Side-chain replacements in a nanobody designed against a cytochrome c domain-containing protein

The target was a cytochrome c domain-containing protein, or possibly one domain of it, with the sequence: MRVRPPSRPAGRLAAAGLLLALWPALAQAGDPQAGKRKAGQCQTCHGMDGVAKIPQAPNLAGQQELYLKKALTDYKTGARRNEMMSLVAPALSEQDIDDLAAYYSAIPVEVKAPP

The starting binder was a nanobody (VHH) with the sequence: QVQLVESGGGLVQPGGSLRLSCAASGRLLNVLVMNWVRQPPGKGLEWVSGIFLILNLATYADSVEGRFTIIRDNDKKMVYLQMTSLKTEDTAVYYCARTDLKSPEFVYEGQGTQVTVSS

Predicted complex (target, then binder):
């Protein structure tokens, strides 16, 4: 009775190091402190605390950062239109959008379900 | 190039009134928002009020709502802050600040104007 064990090559070292080196460059988020300094024109309608000061503006406090980035980008490019935000957003750089989204999304919000 | 100069501060009793002025040299066409900010003694800057110029839309901090009013005079290139029912906590240096179409950050260049509310 002859049973030959299978030989298996050792050493599956994945090139995970190369993929990790690329990740930080793609994941650069905005700076919330820079966003706070840049929120000066936003606060007139949205507040520094992200609580809207006019009924036509949404609250921004604690909104998802990726949603804020998308909304600002869409106003900047014209994919989304609003009589107020279409005046503000075209002047914002990509870095300004990242910083503002980081600032407003980081504002803590407490949620209490209705009774 | 727009430069902003504040004036109209002074010493006033509680319950009194003052009108602050912000004189703009140059054209306001590149200015998106005109703001009033203040610095109370020993504290950081605090936003008071702002006007979105294209829409003529003014908003106010909760602490001044109903007591302060932004007023524009386009002919004189002036923005005013009419302050009434003044309180001791309104004591501060007041600055006018602008946000331009090409930059989201506040720009203020004046020395500010001192408002002191005391008996």
């Amino acid at each position: 009775m002859r049973v030959r064990p299978p030989s298996r090559p050792a050493g599956r070292l994945a090139a995970a190091g190369l993929l990790l080196a690329l990740w930080p460059a793609l994941a650069q988020a905005g700076d919330p402190q820079a966003g706070k300094r840049k929120a000066g024109q936003c606060q007139t309608c949205h507040g520094m605390d992200g609580v809207a000061k006019i009924p036509q503006a949404p609250n921004l406090a604690g909104q998802q950062e990726l949603y804020l980035k998308k909304a600002l980008t869409d106003y900047k490019t014209g994919a989304r239109r609003n009589e107020m935000m279409s005046l503000v957003a075209p002047a914002l750089s990509e870095q300004d959008i990242d910083d503002l989204a980081a600032y407003y999304s980081a504002i803590p919000v407490e949620v209490k379900a209705p009774p | 190039q727009v430069q902003l100069v504040e004036s109209g501060g002074g010493l006033v009793q509680p319950g009194g009134s003052l009108r602050l002025s912000c004189a703009a040299s140059g054209r306001l066409l590149n200015v998106l928002v005109m703001n009033w900010v203040r610095q109370p003694p020993g504290k950081g800057l605090e936003w008071v009020s702002g006007i979105f110029l294209i829409l003529n839309l003014a908003t106010y901090a909760d602490s001044v709502e109903g007591r302060f009013t932004i007023i524009r005079d386009n002919d004189k290139k002036m923005v005013y802050l009419q302050m009434t029912s003044l309180k001791t906590e309104d004591t501060a240096v007041y600055y006018c600040a602008r946000t331009d179409l090409k930059s989201p950050e506040f720009v203020y260049e004046g020395q500010g104007t001192q408002v002191t509310v005391s008996s």

All structures and binding effects described here were computed, and none was measured. Residues are numbered sequentially along each chain, without an antibody numbering scheme, and belong to the binder unless assigned to the target.

The site was mostly helical. One helical region of the target contributed Lys38, Gly40, Gln41, Gln43 and Thr44, a largely polar surface. A hydrophobic patch comprised target Met84, Leu87, Val88, Ala91 and Leu92, flanked in sequence by Glu83 and Asp96. A target loop supplied Lys53 and Ile54.

In the starting model, binder Leu32, Phe52, Ile54 and Leu55 lay against the hydrophobic patch, while Val33, Thr99, Glu105 and Phe106 met the polar surface, and Pro104 touched both. Binder Trp47 and Thr59 spanned the polar surface and the loop, which was also contacted by Leu57, Tyr60 and Asp62. Each mutant was made from the running best, initially the starting design, and compared with it.

Mutant 1. Phe52Ala was a large loss for predicted binding. The phenylalanine ring had rested on target Leu87 and Val88, and with alanine the binder could not be placed with confidence. A methyl group probably fell short of these branched side chains, leaving part of the hydrophobic patch uncovered. The replacement was discarded.

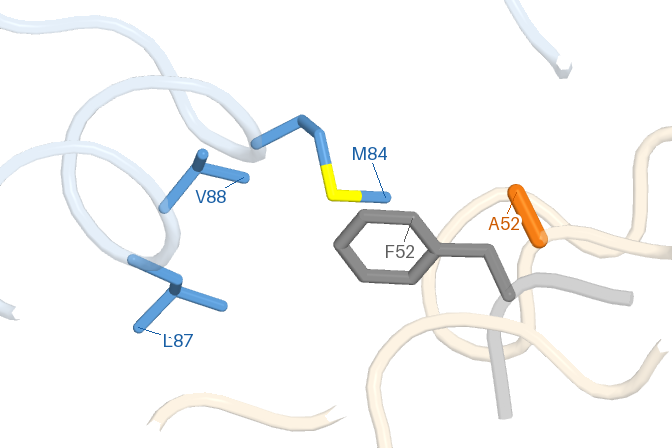
Phe52Ala beside target Met84, Leu87 and Val88, with the old side chain in gray, the new one in orange and target residues in blue. Throughout, dashed lines are the polar contacts of just the one model drawn; only those that persist from model to model count as bonds in the text.

Mutant 2. After Val33Ile and Phe52Leu, the computed affinity for the target was lower. Val33 had contacted target Gln41, and Phe52 target Leu87 and Val88; the mutant gave no reliable bound structure. Leucine is hydrophobic but lacks the broad face of a ring, which may have mattered, although the two replacements were not separated here. Neither was kept.

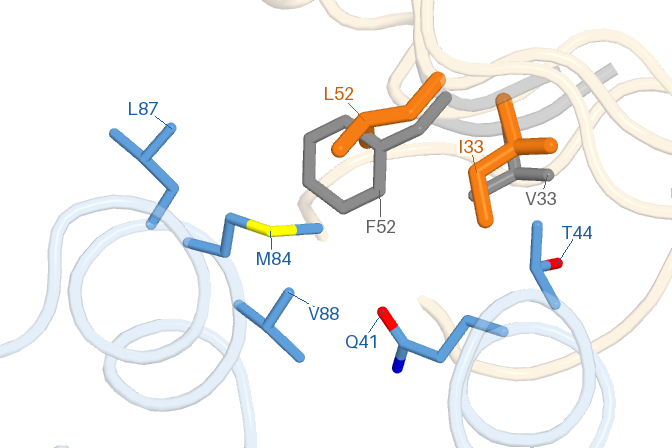
Phe52Leu and Val33Ile with target Gln41, Thr44, Met84, Leu87 and Val88.

Mutant 3. The binder was altered by Ser103Thr and Pro104Ala, which loosened its modelled grip on the target. Ser103 had no persistent contact, whereas Pro104 had sat among target Lys38, Gln41, Leu92 and Asp96. The mutant's binding mode was uncertain. Loss of proline's packing and backbone rigidity was a plausible cause, but an effect of Thr103 could not be excluded. Both replacements were dropped.

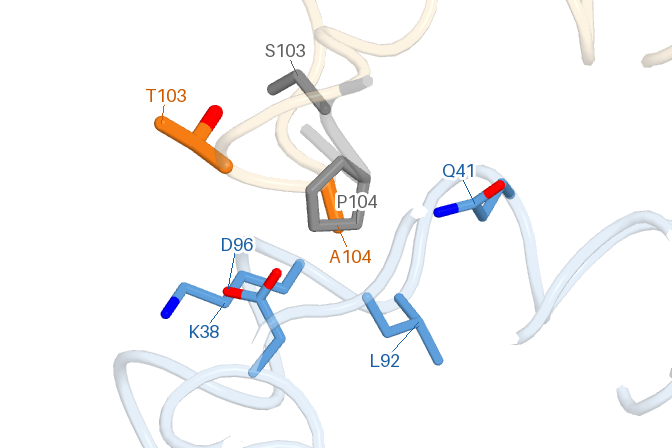
Pro104Ala and Ser103Thr with target Lys38, Gln41, Leu92 and Asp96.

Mutant 4. For Val33Ala, predicted affinity fell relative to the running best. Valine had lain against target Gln41, and no dependable complex was obtained with alanine. Even a polar side chain such as glutamine offers methylene groups for packing, and alanine was perhaps too short to reach them. The starting design remained the running best.

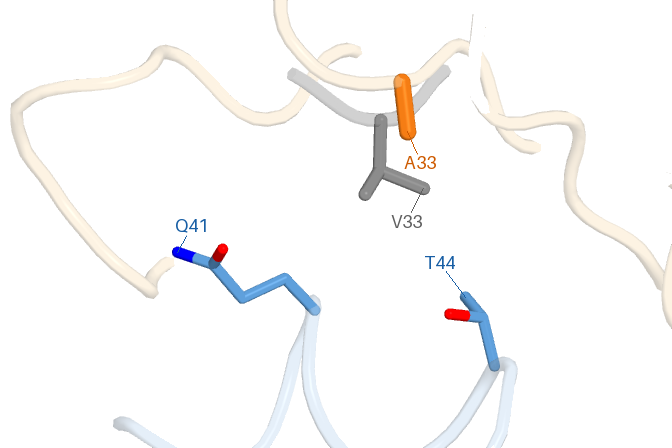
Val33Ala near target Gln41 and Thr44.

Mutant 5. Leu55Phe with Phe106Met was a gain for predicted binding. Leu55 had touched only target Met84, whereas Phe55 extended over Glu83, Met84 and Leu87. Phe106 had rested on target Gly40, while Met106 merely grazed target Gln43. Elsewhere, Leu32 acquired a contact with target Gln41. Wider coverage of the hydrophobic patch by the new ring was a reasonable explanation, though neither replacement was tested alone. This mutant became the running best.

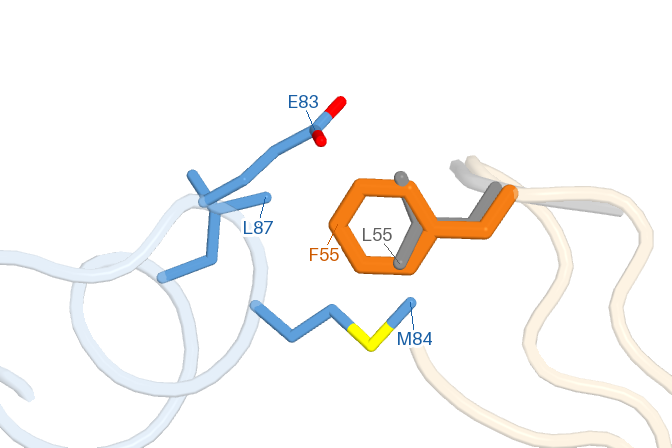
Leu55Phe with target Glu83, Met84 and Leu87.

Mutant 6. After Val33Ile, the computed affinity was about the same. In the running best, Val33 only brushed target Thr44, and the longer isoleucine settled against it. The extra carbon was evidently accommodated without clear benefit, which also suggested that Phe52Leu had been the costly part of mutant 2. The running best was unchanged.

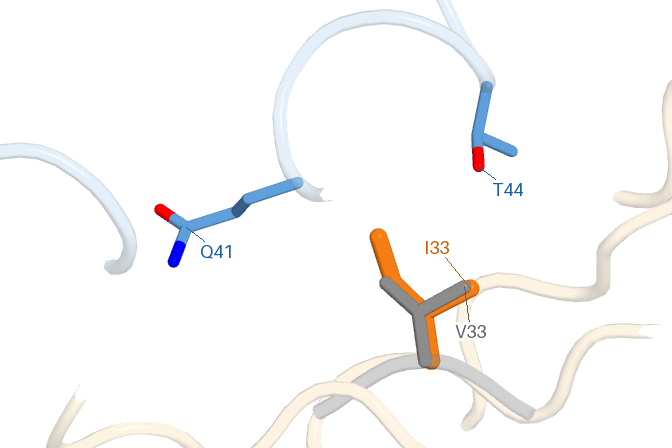
Val33Ile near target Gln41 and Thr44.

Mutant 7. The binder received Thr59Tyr and Thr99Ser, and its modelled grip was greatly loosened. Thr59 had hydrogen-bonded to the backbone of target Thr44 while fitting against that residue and target Lys53; Thr99 had contacted target Gln41. No trustworthy placement emerged for the mutant. Tyrosine carries its hydroxyl much farther out than threonine and probably could not preserve the bond, although the share due to Ser99 was unknown. The pair was rejected.

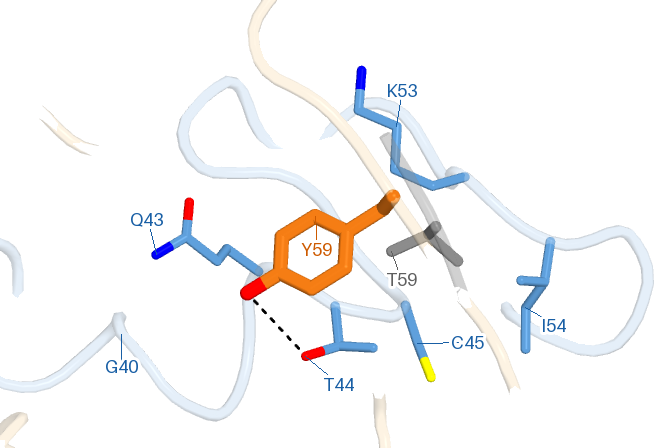
Thr59Tyr among target residues including Gln43, Thr44, Lys53 and Ile54.

Mutant 8. For Gly50Thr with Leu57Ile, predicted affinity fell sharply. Gly50 had been in marginal contact with target Thr44, and Leu57 had bridged target Ile54 and Met84. The new contacts could not be assigned reliably. Threonine may have crowded a space suited to glycine, or isoleucine, which branches nearer the backbone, may have fitted less well than leucine. Neither was carried forward.

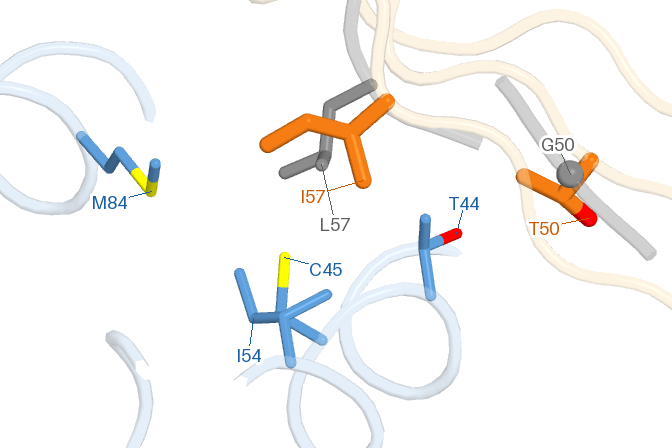
Leu57Ile and Gly50Thr with target Thr44, Cys45, Ile54 and Met84.

Mutant 9. Phe55Gly with Leu57Ile was a large loss for computed binding. Phe55 had covered target Glu83, Met84 and Leu87, and Leu57 had met target Ile54 and Met84. The mutant had no well-defined bound position. Removing the ring and reshaping its neighbour probably disrupted packing around the target methionine, but the separate effects were unresolved. The running best stood.

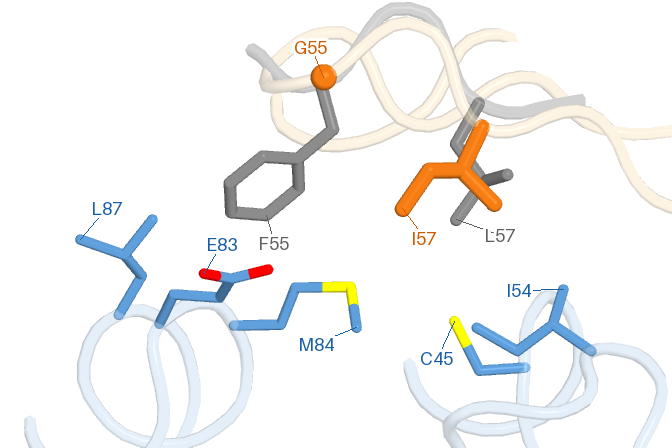
Leu57Ile and Phe55Gly with target Cys45, Ile54, Glu83, Met84 and Leu87.

Mutant 10. After Thr99Asn, the predicted affinity was essentially unchanged. Asparagine lay against target Gln41 as threonine had, although Leu32 lost its contact with that glutamine. Either small polar side chain therefore seemed adequate beside this polar part of the target. Thr99 was retained.

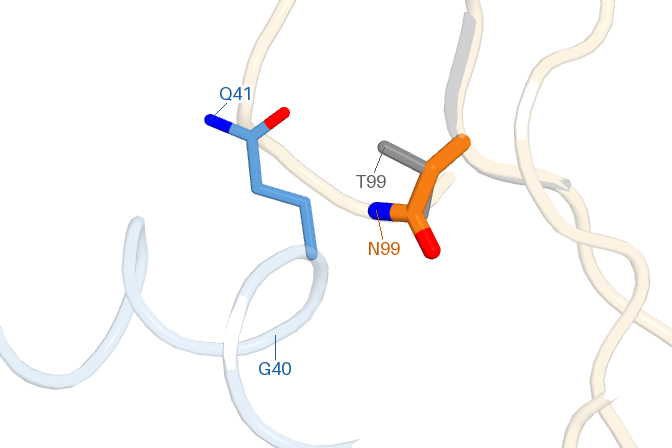
Thr99Asn near target Gly40 and Gln41.

Mutant 11. The binder was altered by Thr59His and Asp100Thr, leaving its modelled hold much weaker. Thr59 had provided the hydrogen bond to the target Thr44 backbone and contact with target Lys53, whereas Asp100 had scarcely reached target Gln41. The resulting complex was too uncertain to interpret. As in mutant 7, a ring at position 59 may have been too bulky, but again a second replacement prevented firm attribution. Both were discarded.

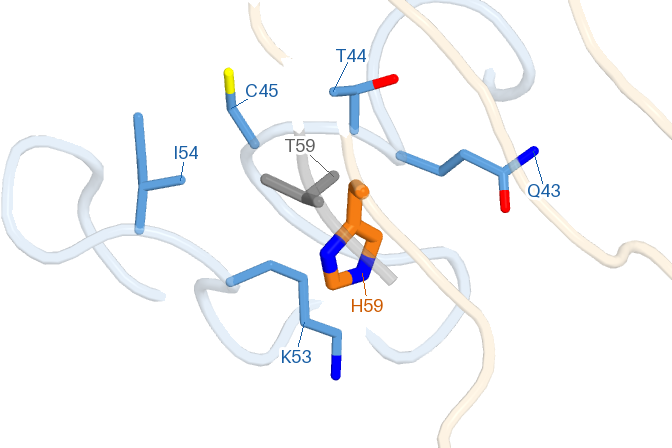
Thr59His with target Gln43, Thr44, Cys45, Lys53 and Ile54.

Mutant 12. For Leu57Glu, computed affinity fell far below that of the running best. Leucine had packed against target Ile54 and Met84, and glutamate yielded no convincing bound arrangement. A carboxylate between these nonpolar side chains would lose hydration without gaining a charged partner, which probably accounted for the loss. Leu57 was kept.

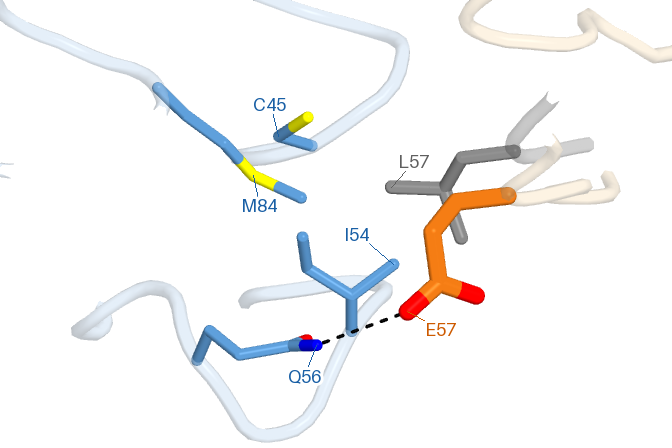
Leu57Glu with target Cys45, Ile54, Gln56 and Met84.

Mutant 13. Val33Ile with Leu101Glu was a large gain for predicted binding. Where Val33 had just reached target Thr44, Ile33 packed against both Gln41 and Thr44. Leu101 had skimmed target Gln41, Leu87 and Ala91, and Glu101 kept only the faint contact with Ala91. Elsewhere, Asn35 formed a hydrogen bond to target Thr44, Phe52 reached target Met84, and Leu32 left target Gln41. Because Val33Ile alone had been neutral in the same background, the gain appeared to require Glu101, by itself or together with Ile33. The glutamate's own contacts did not explain this; exchanging a poorly packed leucine for a water-compatible residue may have let the interface settle. The mutant became the running best.

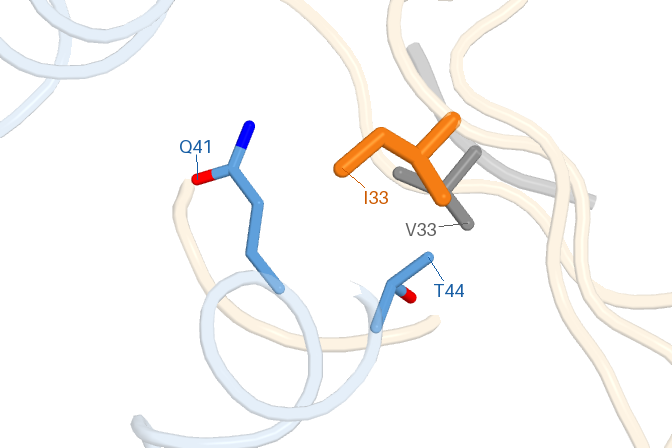
Val33Ile with target Gln41 and Thr44.

Mutant 14. After Asn30Asp, the computed affinity for the target was higher. Neither asparagine nor aspartate made a lasting contact with the target, so direct interactions offered no explanation. Asn35, however, gained a hydrogen bond to the backbone of target Gly40, consistent with an indirect effect on the binder's loop shape or orientation. Asp30 was carried forward in the new running best.

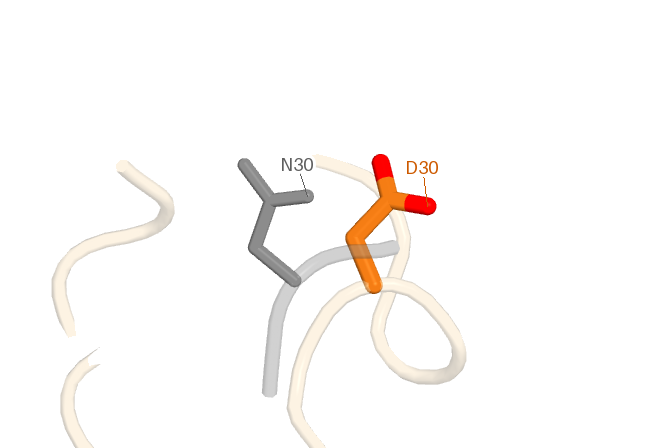
Asn30Asp, with no target residue near enough to be drawn.

Mutant 15. The binder was altered by Gly50Thr, and its predicted grip was greatly loosened. Glycine had lain just within reach of target Thr44, and with threonine the complex could not be modelled confidently. There was probably no room for a branched side chain so near the target helix. This replacement could have been enough to explain mutant 8, leaving the effect of Leu57Ile open. Gly50 was retained.

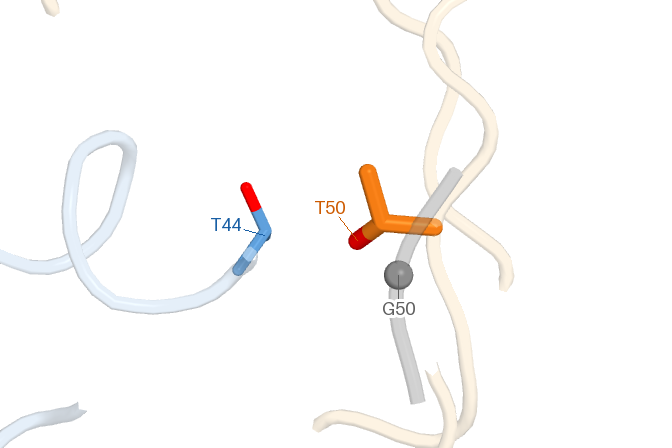
Gly50Thr beside target Thr44.

Mutant 16. For Phe55Thr with Met106Val, predicted affinity dropped steeply. In the running best, Phe55 covered target Glu83, Met84 and Leu87, and Met106 had come to lie along target Gly40 and Gln41. The mutant's placement was unreliable. Both new side chains were shorter and branched close to the backbone, so lost reach at either position could have been responsible. Neither was adopted.

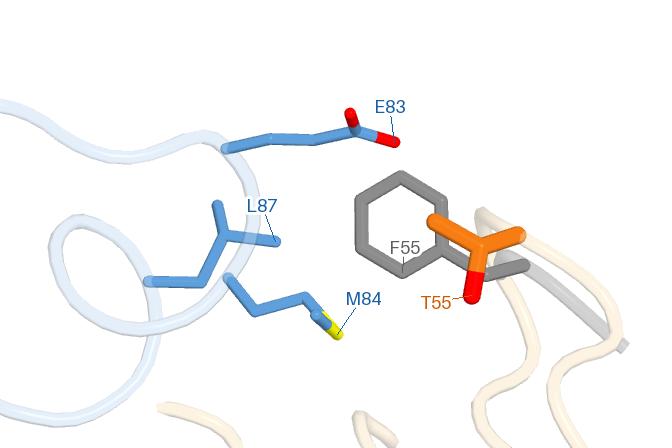
Phe55Thr with target Glu83, Met84 and Leu87.

Mutant 17. Phe55Arg with Val107Gln was a large loss for modelled binding. Arg55 stayed against target Glu83 and formed a salt bridge with it, but gave up the ring's contacts with target Met84 and Leu87. Position 107 had no stable contact before or after. Asp62 gained a salt bridge to target Lys53, while Leu57 parted from target Met84 and Asn35 lost its bond to the target Gly40 backbone. The new ion pairs apparently did not compensate for the lost packing and hydrogen bond, although Gln107 may also have acted indirectly. The mutant was set aside.

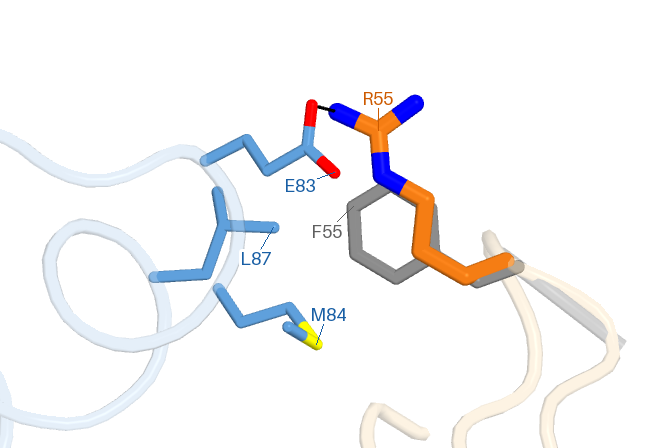
Phe55Arg with target Glu83, Met84 and Leu87.

Mutant 18. After Phe52Leu and Phe55Gly, the computed affinity was much lower. Phe52 had spanned target Met84, Leu87 and Val88, of which Leu52 reached only Met84. Gly55 maintained none of the former contacts with target Glu83, Met84 and Leu87. Hydrogen bonds between Asn35 and the target Gly40 backbone, and between the Tyr60 backbone and target Lys53, also disappeared. Removing both rings thus seemed to unsettle the interface beyond the hydrophobic patch. Both phenylalanines were kept.

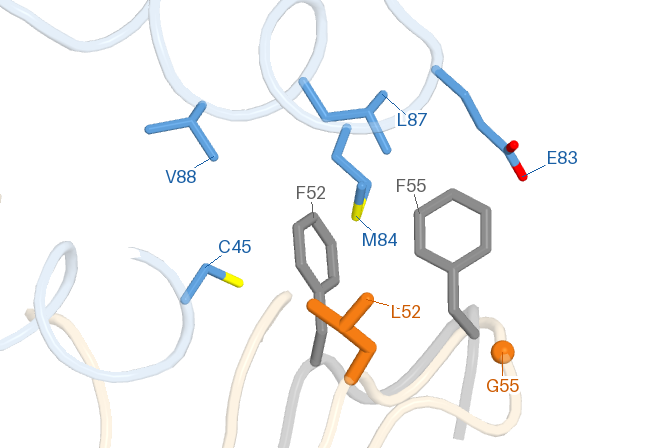
Phe52Leu and Phe55Gly with target Cys45, Glu83, Met84, Leu87 and Val88.

Mutant 19. The binder received Leu32Phe and Ile33Phe, which weakened its predicted hold on the target. Leu32 had contacted target Leu87 and Val88, whereas Phe32 met only Leu87. Phe33 preserved isoleucine's contacts with target Gln41 and Thr44 and added Val88. Asp62 gained a salt bridge to target Lys53, but Asn35 lost its hydrogen bonds to target Gly40 and Thr44. The added bulk of one or both rings may have held Asn35 away from the helix. The pair was not retained.

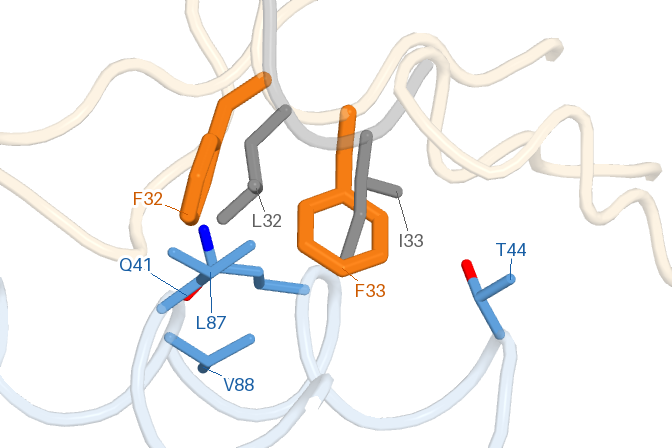
Ile33Phe and Leu32Phe with target Gln41, Thr44, Leu87 and Val88.

The best design overall was mutant 14, which differed from the start by Asn30Asp, Val33Ile, Leu55Phe, Leu101Glu and Phe106Met. It was predicted to bind far better than the starting design, and its interface was modelled with confidence.

Its sequence was: QVQLVESGGGLVQPGGSLRLSCAASGRLLDVLIMNWVRQPPGKGLEWVSGIFLIFNLATYADSVEGRFTIIRDNDKKMVYLQMTSLKTEDTAVYYCARTDEKSPEMVYEGQGTQVTVSS

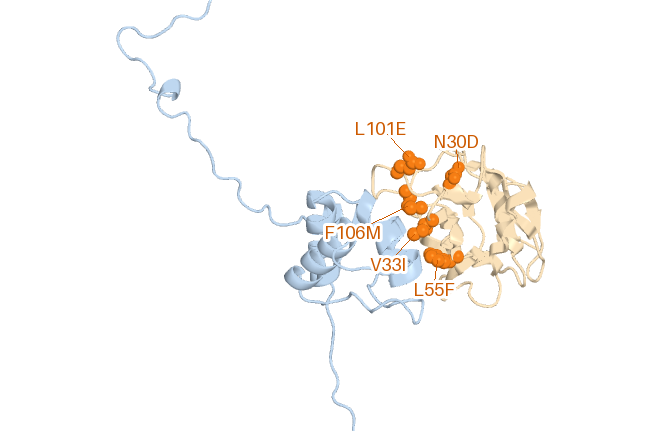
The whole final complex, with the target in pale blue, the binder in pale orange and the side chains that differ from the start as orange spheres.

Taken together, the predictions favored broad nonpolar coverage of target Met84, Leu87 and Val88. Phenylalanines at binder positions 52 and 55 supplied it, supported by Leu32 and by Leu57, which also reached target Ile54. Alanine at 52 and glutamate at 57 were each strongly disfavored on their own. Every mutant that gave up Phe55 also fared far worse, even one that gained a salt bridge, although each carried a second replacement.

Against the polar helix, the predictions favored modest side chains and hydrogen bonds: Asn35 bonded to target Gly40 and Thr44, Thr59 bonded to the target Thr44 backbone, and Gly50 appeared to leave room for a close approach. Position 33 suited valine or isoleucine better than alanine, and position 99 accepted threonine or asparagine. Trp47 and the Tyr60 backbone engaged target Lys53, Pro104 and Glu105 met target Lys38, and Met106 lay along target Gly40 and Gln41, though none of these was varied alone. Acidic residues at 30 and, in the company of Ile33, at 101 were favored despite little or no direct contact.

The models argued against shrinking or charging the side chains over the hydrophobic patch, against threonine at 50 and, on the evidence of paired replacements only, against rings at 59 or at 32 and 33 together. What they favored was aromatic packing on the hydrophobic patch beside an uncrowded, hydrogen-bonded fit around target Thr44.